A nanobody against a Minwuia thioesterase

A phenylalanine on a helix near the end of the target chain is the landmark of this site, an aromatic ring with alanines, a threonine and aspartates close by. The target is a thioesterase from Minwuia, possibly a single domain of it, and the binder is a nanobody. All structures and outcomes here come from computed models of the complex, not from measurement.

Target sequence: MVRAEQCDHFGHMNVQFYDAALSDAFLHMLSLIGLGPAVVKQRRLGLAAVSMELKFRRELRPGDLYMVETGFLEVTERQVHTAHRMTRLTDGVLALNAHSLGFPFDLEARKRTIMPDDILAAARTFVAPKEAFGL

Starting nanobody: QVQLVESGGGLVQAGGSLRLSCAASGFTYRIIPMHWYRQAPGKEREWVAAIGERGDNAHYADSVKGRFTISRDNAKNTVYLQMNSLKPEDTAVYYCNVIALDRYGDPDQYWGQGTQVTVSA

Co-folded model of the target and the binder:
């Protein structure tokens, strides 16, 4: 797994801030597709991330307001390709875009599993082309 | 405060059609996927269909593809399930479901009360 804090010049300057923001947006998306914290616990099902790539476009400074847009580039029963777009709100400039790969994970058996049809269908309603995320 | 009310169920002959409605109120978010599920007597609840926020992203269980059509009217906050070519196997209570954030930002799952669909041979 590639951790954002292990990136050279990008990670040492701002990685923990960006990680927190993207993680929050991703958890919100999980809740909307039926994998919120209560449902993860009840269904023993989660999404495990295996990699993430970040592209830093413009610097954000303490106190800047931003928005994160999250969606999917592709969702299959075995894999989830997530994308993020971070925009500085004062002028609408693209600060960062990112994408990541993950897979459905059976928390009881502790191994990869197949995405249930209802979760897969919900996730597919959030699929958009890569251009929507500036990728 | 989200409320989901299903209607349109009933008794129909095999090969017939029904249109279910699910009226939703209390949403504070502009964009929510909506689902239909069904539960036959003695069986686990099964997912039937989902539709995205703008009504252009519909998905179906294999058992209903080509026969059922999900749609939504966002002006009325209502989701529909058009069920054609009904079979006795489609007999079930049909439920409307969403997962949405409450006024505190916590995710919550909302279910309607269900509407009975009975398909006679």
């Amino acid at each position: 797994m590639v951790r954002a804090e292990q990136c050279d010049h990008f990670g040492h300057m701002n990685v923990q801030f960006y990680d927190a923001a993207l993680s929050d947006a991703f958890l919100h998306m999980l809740s909307l597709i039926g994998l919120g914290p209560a449902v993860v616990k009840q269904r023993r099902l989660g999404l495990a991330a295996v990699s993430m790539e970040l592209k830093f476009r413009r610097e954000l400074r303490p106190g800047d307001l931003y928005m994160v847009e999250t969606g999917f580039l592709e969702v299959t029963e075995r894999q989830v390709h997530t994308a993020h777009r971070m925009t500085r709100l004062t002028d609408g400039v693209l600060a960062l875009n990112a994408h990541s790969l993950g897979f459905p994970f059976d928390l009881e058996a502790r191994k990869r599993t197949i995405m249930p049809d209802d979760i897969l269908a919900a996730a597919r309603t959030f699929v958009a082309p890569k251009e929507a995320f500036g990728l | 405060q989200v409320q989901l009310v299903e209607s349109g169920g009933g008794l129909v002959q095999a090969g017939g059609s029904l249109r279910l409605s699910c009226a939703a109120s209390g949403f504070t978010y502009r964009i929510i996927p909506m689902h239909w599920y069904r539960q036959a007597p003695g069986k686990e609840r099964e997912w039937v269909a989902a539709i995205g926020e703008r009504g252009d992203n519909a998905h179906y269980a294999d058992s209903v593809k080509g026969r059922f059509t999900i749609s939504r009217d966002n002006a009325k906050n209502t989701v529909y399930l058009q069920m054609n070519s009904l079979k006795p196997e489609d007999t079930a209570v049909y439920y409307c479901n969403v997962i949405a954030l409450d006024r505190y930002g916590d995710p919550d799952q909302y279910w309607g009360q269900g509407t009975q669909v009975t398909v006679s041979a």

Numbering runs sequentially along each chain, without an antibody scheme. That phenylalanine is target F126, and the binder's P33 rests against it. Binder H35, Y37, W47, N57 and H59 line the same helix from target D117 to T125, while P107 in CDR3 reaches target S31 on another helix.

Round one makes the swap P33V in CDR1, and the modelled interface improves greatly. Proline touched only target F126, whereas valine also reaches A122, so its branched side chain probably fills the space between them better. Binder I32 now meets target L32 and the backbone of binder G105 hydrogen bonds to target H28, though binder H35 loses its firm contact with A122. This becomes the working design.

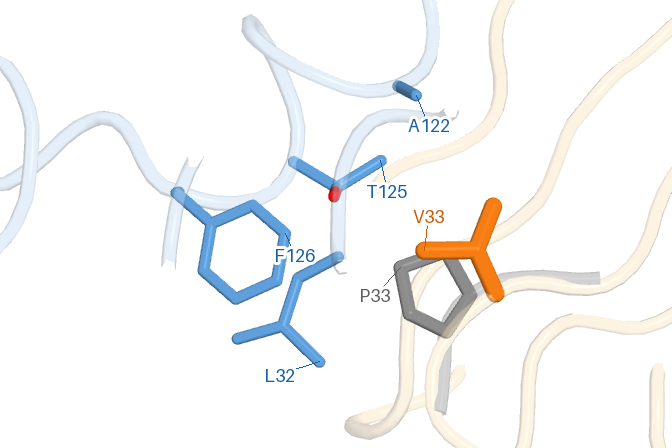
P33V beside target L32, A122, T125 and F126, with the old side chain gray, the new one orange and target residues blue. Each close-up shows one of several predicted models, with close polar atoms joined by dashes; the text goes by what most predictions agree on, which may be fewer bonds.

Round two combines H59N in CDR2 with I99Y, L101E and P107H in CDR3. The modelled interface deteriorates sharply. N59 keeps target A121 and R124, and E101 gains a hydrogen bond to target H28. But Y99 leaves target L32 for G34, H107 gives up proline's hold on H28, S31 and L32, and the bond from binder G105 disappears. Uncovering the target's leucine may be the cost, though no single swap can be blamed.

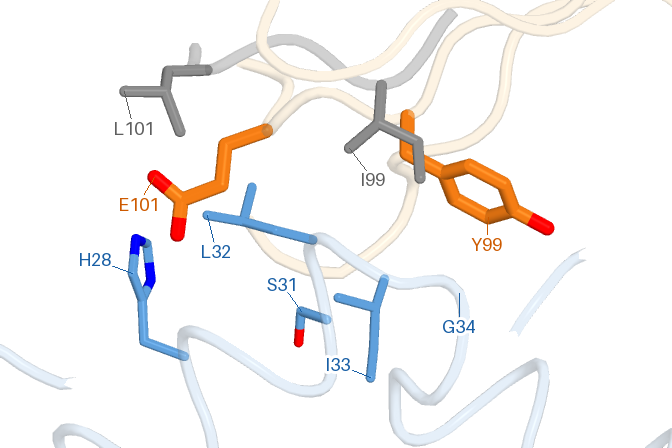
I99Y and L101E with target H28, S31, L32, I33 and G34.

With V33G in round three, the modelled interface deteriorates severely. The nanobody no longer has a reliable placement on the target. Glycine offers nothing to replace valine against target A122 and F126, and may also loosen the loop.

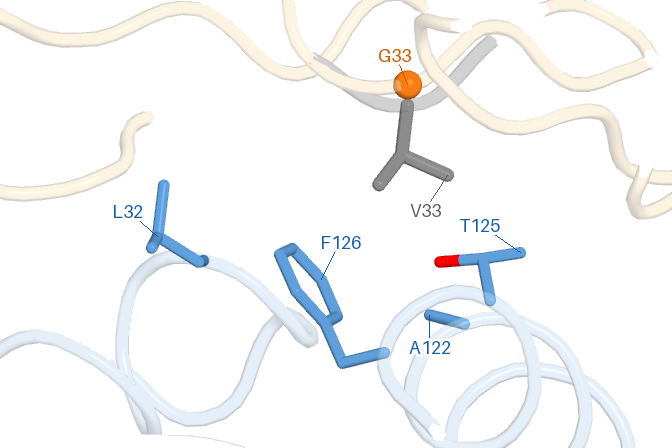
V33G overlaid on the earlier design's pose, with target L32, A122, T125 and F126.

Round four tries V33A, and the modelled interface deteriorates heavily. Again the complex cannot be modelled with confidence. A lone methyl group is presumably too short to bridge target A122 and F126.

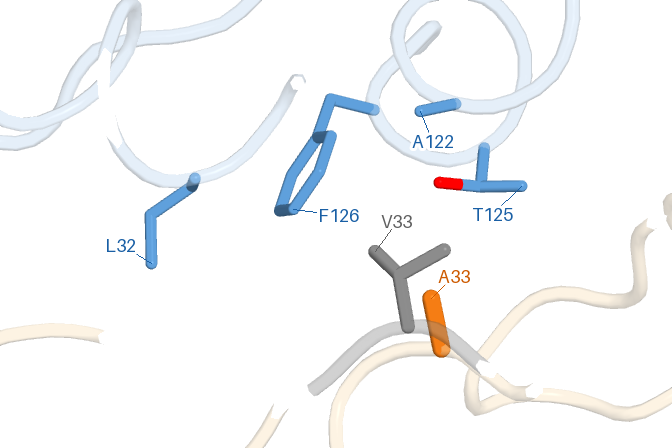
V33A with target L32, A122, T125 and F126.

N57A, in CDR2, leaves the modelled interface essentially unchanged in round five. Asparagine both touched target T125 and hydrogen bonded to its backbone, while alanine keeps only the touch. The bond seems to be worth little, and the working design retains N57.

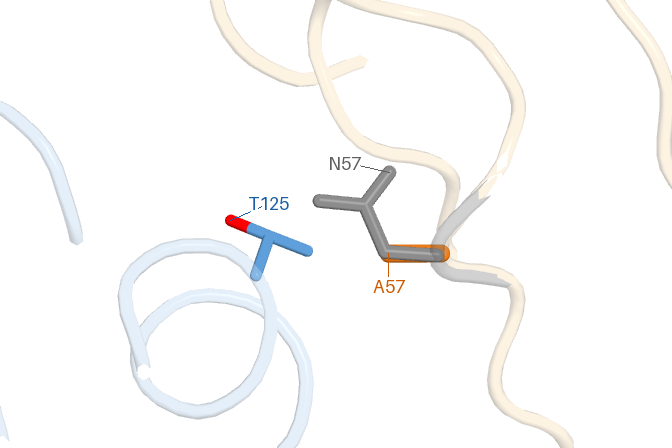
N57A next to target T125.

In round six the swap is V33F, and the modelled interface deteriorates greatly. No dependable binding arrangement emerges. A second aromatic ring might seem a natural partner for target F126, but it probably needs more room than valine's niche provides.

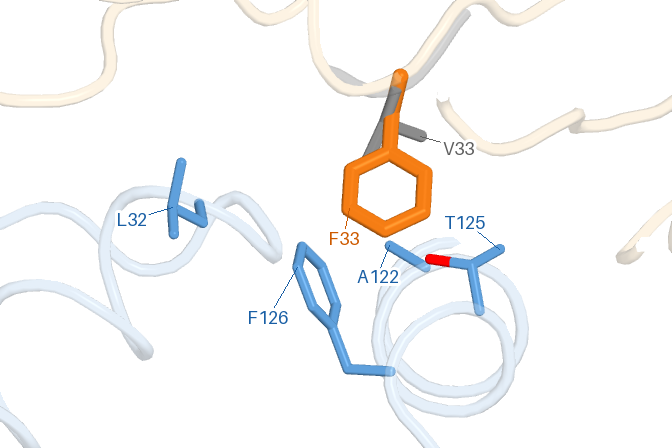
V33F superimposed on the earlier design's pose, with target L32, A122, T125 and F126.

Round seven brings G52S in CDR2, and the modelled interface holds about level. Serine settles against target T125, which glycine only grazed, and binder Q109 gains a hydrogen bond to the backbone of target G34. Meanwhile binder N57 loses T125 altogether. The gains and losses appear to cancel, and the swap is not kept.

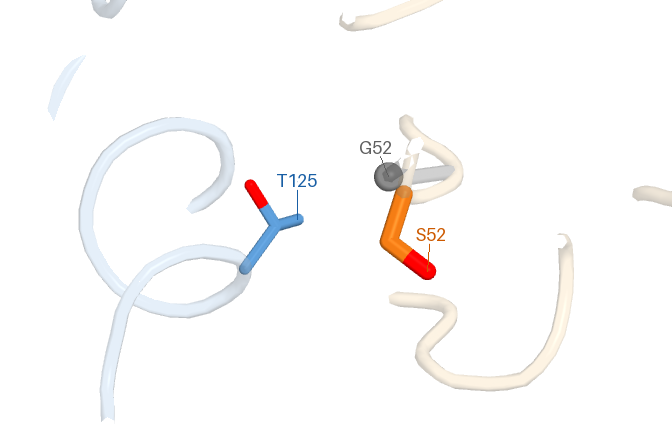
G52S next to target T125.

For V33K, in round eight, the modelled interface deteriorates drastically. The nanobody's position on the target becomes uncertain. Lysine is long and charged, likely a poor match for the nonpolar spot at target A122 and F126 where valine sat.

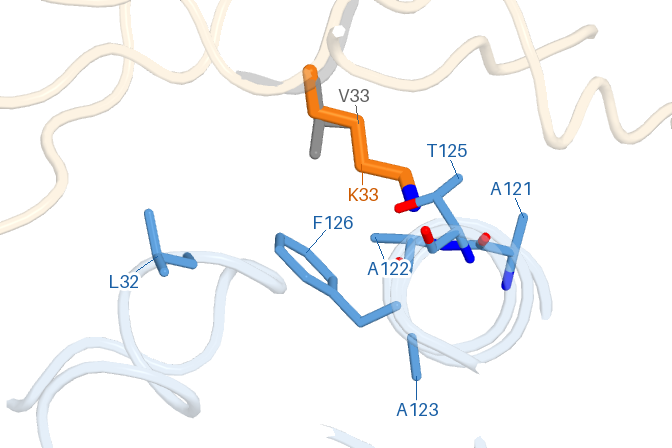
V33K placed on the earlier design's pose, with target L32, A121, A122, A123, T125 and F126.

Round nine puts together I32T, G52P, D106M and P107S, and the modelled interface deteriorates by a wide margin. Binder T32 and S107 hydrogen bond to the backbone of target L32 and S31 respectively, P52 meets target T125, and M106 finds target P37. Against that, position 32 lets go of target F126, position 107 loses H28 and L32, and the G105 bond goes. Binder I99 shifts from target L32 to G34 as L101 moves in. The new polar contacts may not repay the lost nonpolar ones, but the swaps cannot be separated.

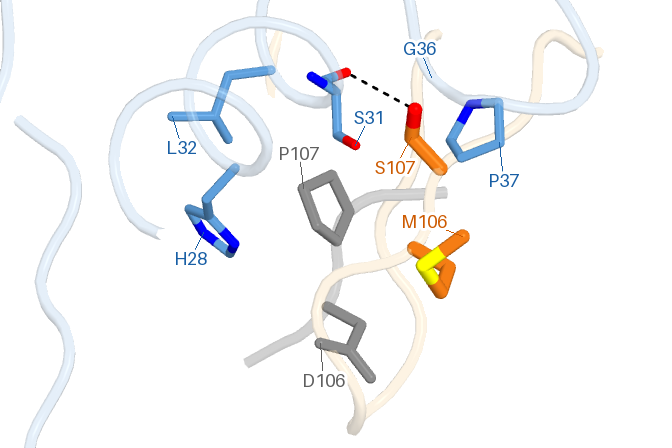
P107S and D106M with target H28, S31, L32, G36 and P37.

G52Y, R54K, N57T and P107K come together in round ten. Here the modelled interface deteriorates severely, and there is no trustworthy complex to inspect. Tyrosine could crowd target T125 where glycine just brushed it, and lysine could disturb proline's seat on target H28, S31 and L32, but both are conjecture.

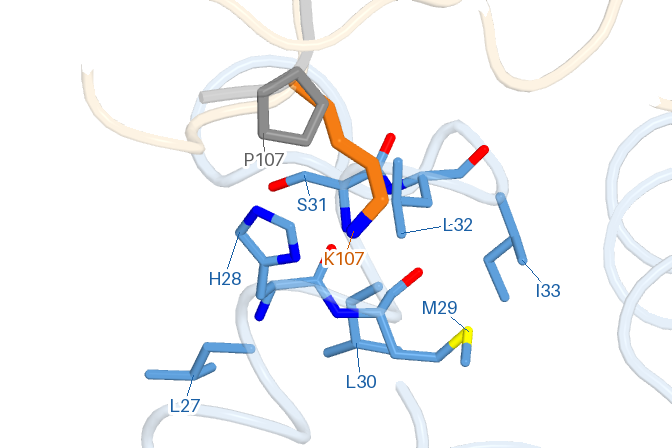
P107K overlaid on the earlier design's pose, with target L27, H28, M29, L30, S31, L32 and I33.

Round eleven tests N57F, under which the modelled interface deteriorates greatly. The backbone hydrogen bond to target T125 is lost, and the ring only skims that residue. Since alanine gave up the same bond harmlessly, bulk is the likelier problem.

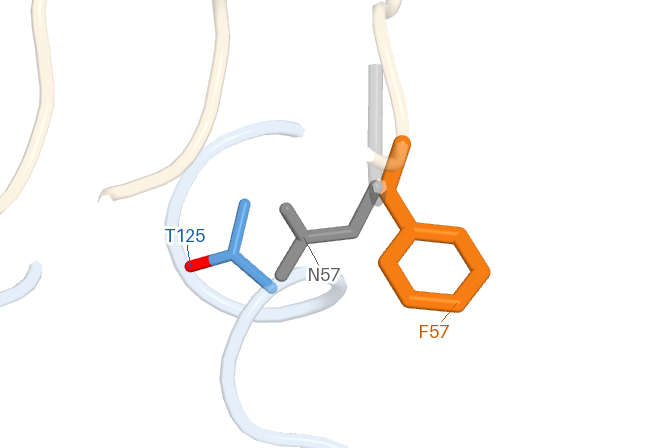
N57F next to target T125.

Round twelve tries N57S, and the modelled interface improves. Serine stays against target T125 without asparagine's hydrogen bond. A small polar group may suit this spot, although the contacts do not explain why it beats alanine. S57 joins V33 in the working design.

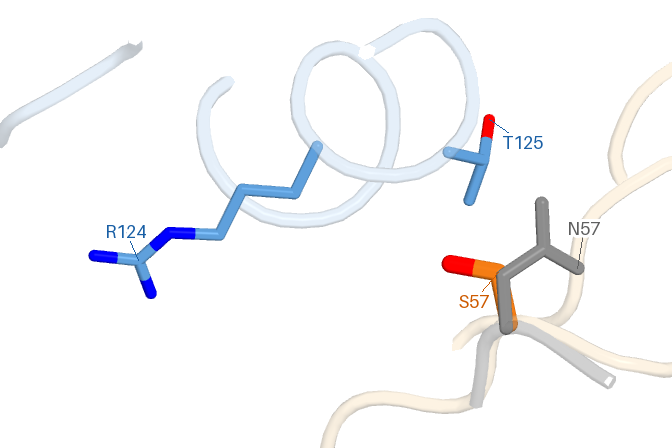
N57S with target R124 and T125.

With I32R, A58T, I99N and G105T in round thirteen, the modelled interface improves. Binder R32 keeps isoleucine's contacts with target L32 and F126, plausibly through its long aliphatic stem. N99 still touches target L32, adds a hydrogen bond to its backbone and reaches G34. Neither T58 nor T105 makes a lasting contact. CDR3 seems to resettle, since binder R103 now lies against target L27, H28 and P37 while P107 leaves S31 and L32. Binder H35 also eases off target D118. The credit belongs to the set, and all four swaps are carried forward.

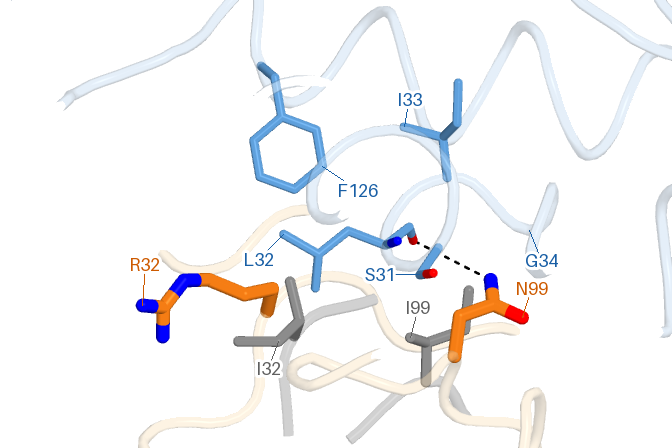
I99N and I32R with target S31, L32, I33, G34 and F126.

Round fourteen applies R32L, N99I, R103E and D106E, and the modelled interface deteriorates. The binder's new leucine keeps target L32 but misses F126. I99 touches target L32 and I33 but cannot make asparagine's hydrogen bond. E103 abandons arginine's contacts with target L27, H28 and P37, including a bond to the L27 backbone. Binder Y104 loses target D24 and H28, and D108 loses G36. A new hydrogen bond from E106 to target H28 and the returning contacts of binder P107 and H35 apparently fall short of compensating, so the set is dropped.

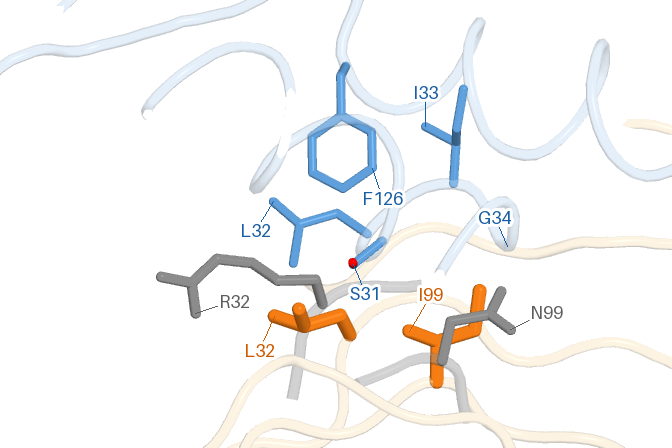
N99I and R32L with target S31, L32, I33, G34 and F126.

In round fifteen, H35N in CDR1 makes no appreciable difference to the modelled interface. Histidine by now only brushes target D118 and A122, and asparagine makes no persistent contact, so there was probably little to lose. H35 stays.

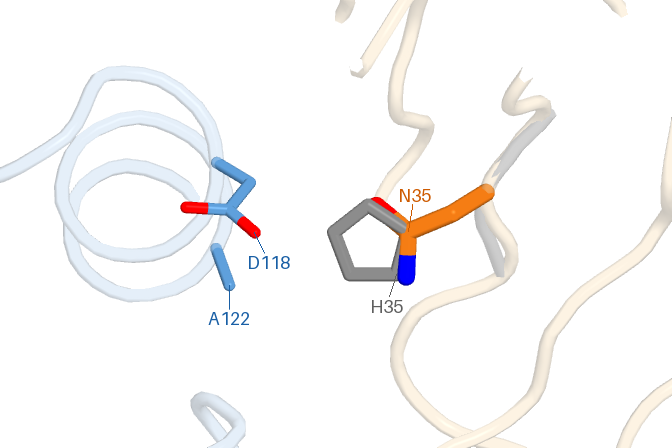
H35N with target D118 and A122.

The best design overall is the one from round thirteen, carrying I32R, P33V, N57S, A58T, I99N and G105T. Its modelled interface is confidently predicted and greatly improved over the start.

Final nanobody: QVQLVESGGGLVQAGGSLRLSCAASGFTYRIRVMHWYRQAPGKEREWVAAIGERGDSTHYADSVKGRFTISRDNAKNTVYLQMNSLKPEDTAVYYCNVNALDRYTDPDQYWGQGTQVTVSA

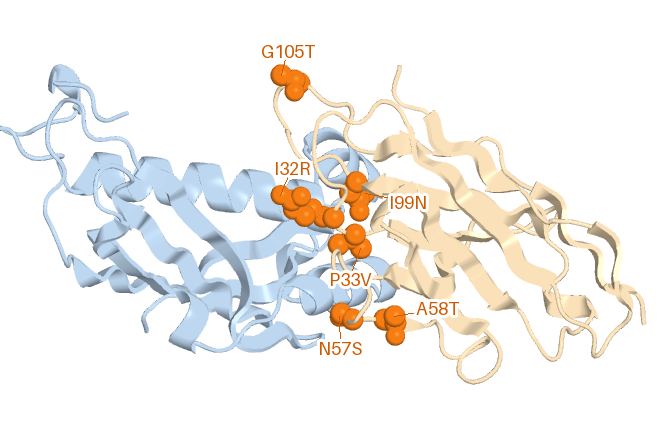
The whole final complex, target pale blue and binder pale orange, with side chains that differ from the start as orange spheres.

What the predictions favor most clearly is a compact, branched, nonpolar side chain at binder position 33, against target A122 and F126. Valine far outdoes proline, while glycine, alanine, phenylalanine and lysine are all to be avoided. Position 57, beside target T125, does best with serine, tolerates alanine and rejects phenylalanine. Along the same helix, binder Y37 hydrogen bonds to D118, W47 covers D117, D118 and A121, and H59 meets A121 and R124, though none of these was tested alone.

Elsewhere the evidence comes from grouped swaps and the final model. It favors a side chain at binder position 32 that reaches both target L32 and F126, and an asparagine at 99 that bonds to the target's L32 backbone. In the rest of CDR3, the L101 backbone bonds to target H28, R103 to the L27 backbone, Y104 to D24, and D108 to the backbone of A38 and V39. Extra hydrogen bonds alone do not earn a better prediction here, and designs that gain them while giving up close contact with target F126 or L32 fare worse.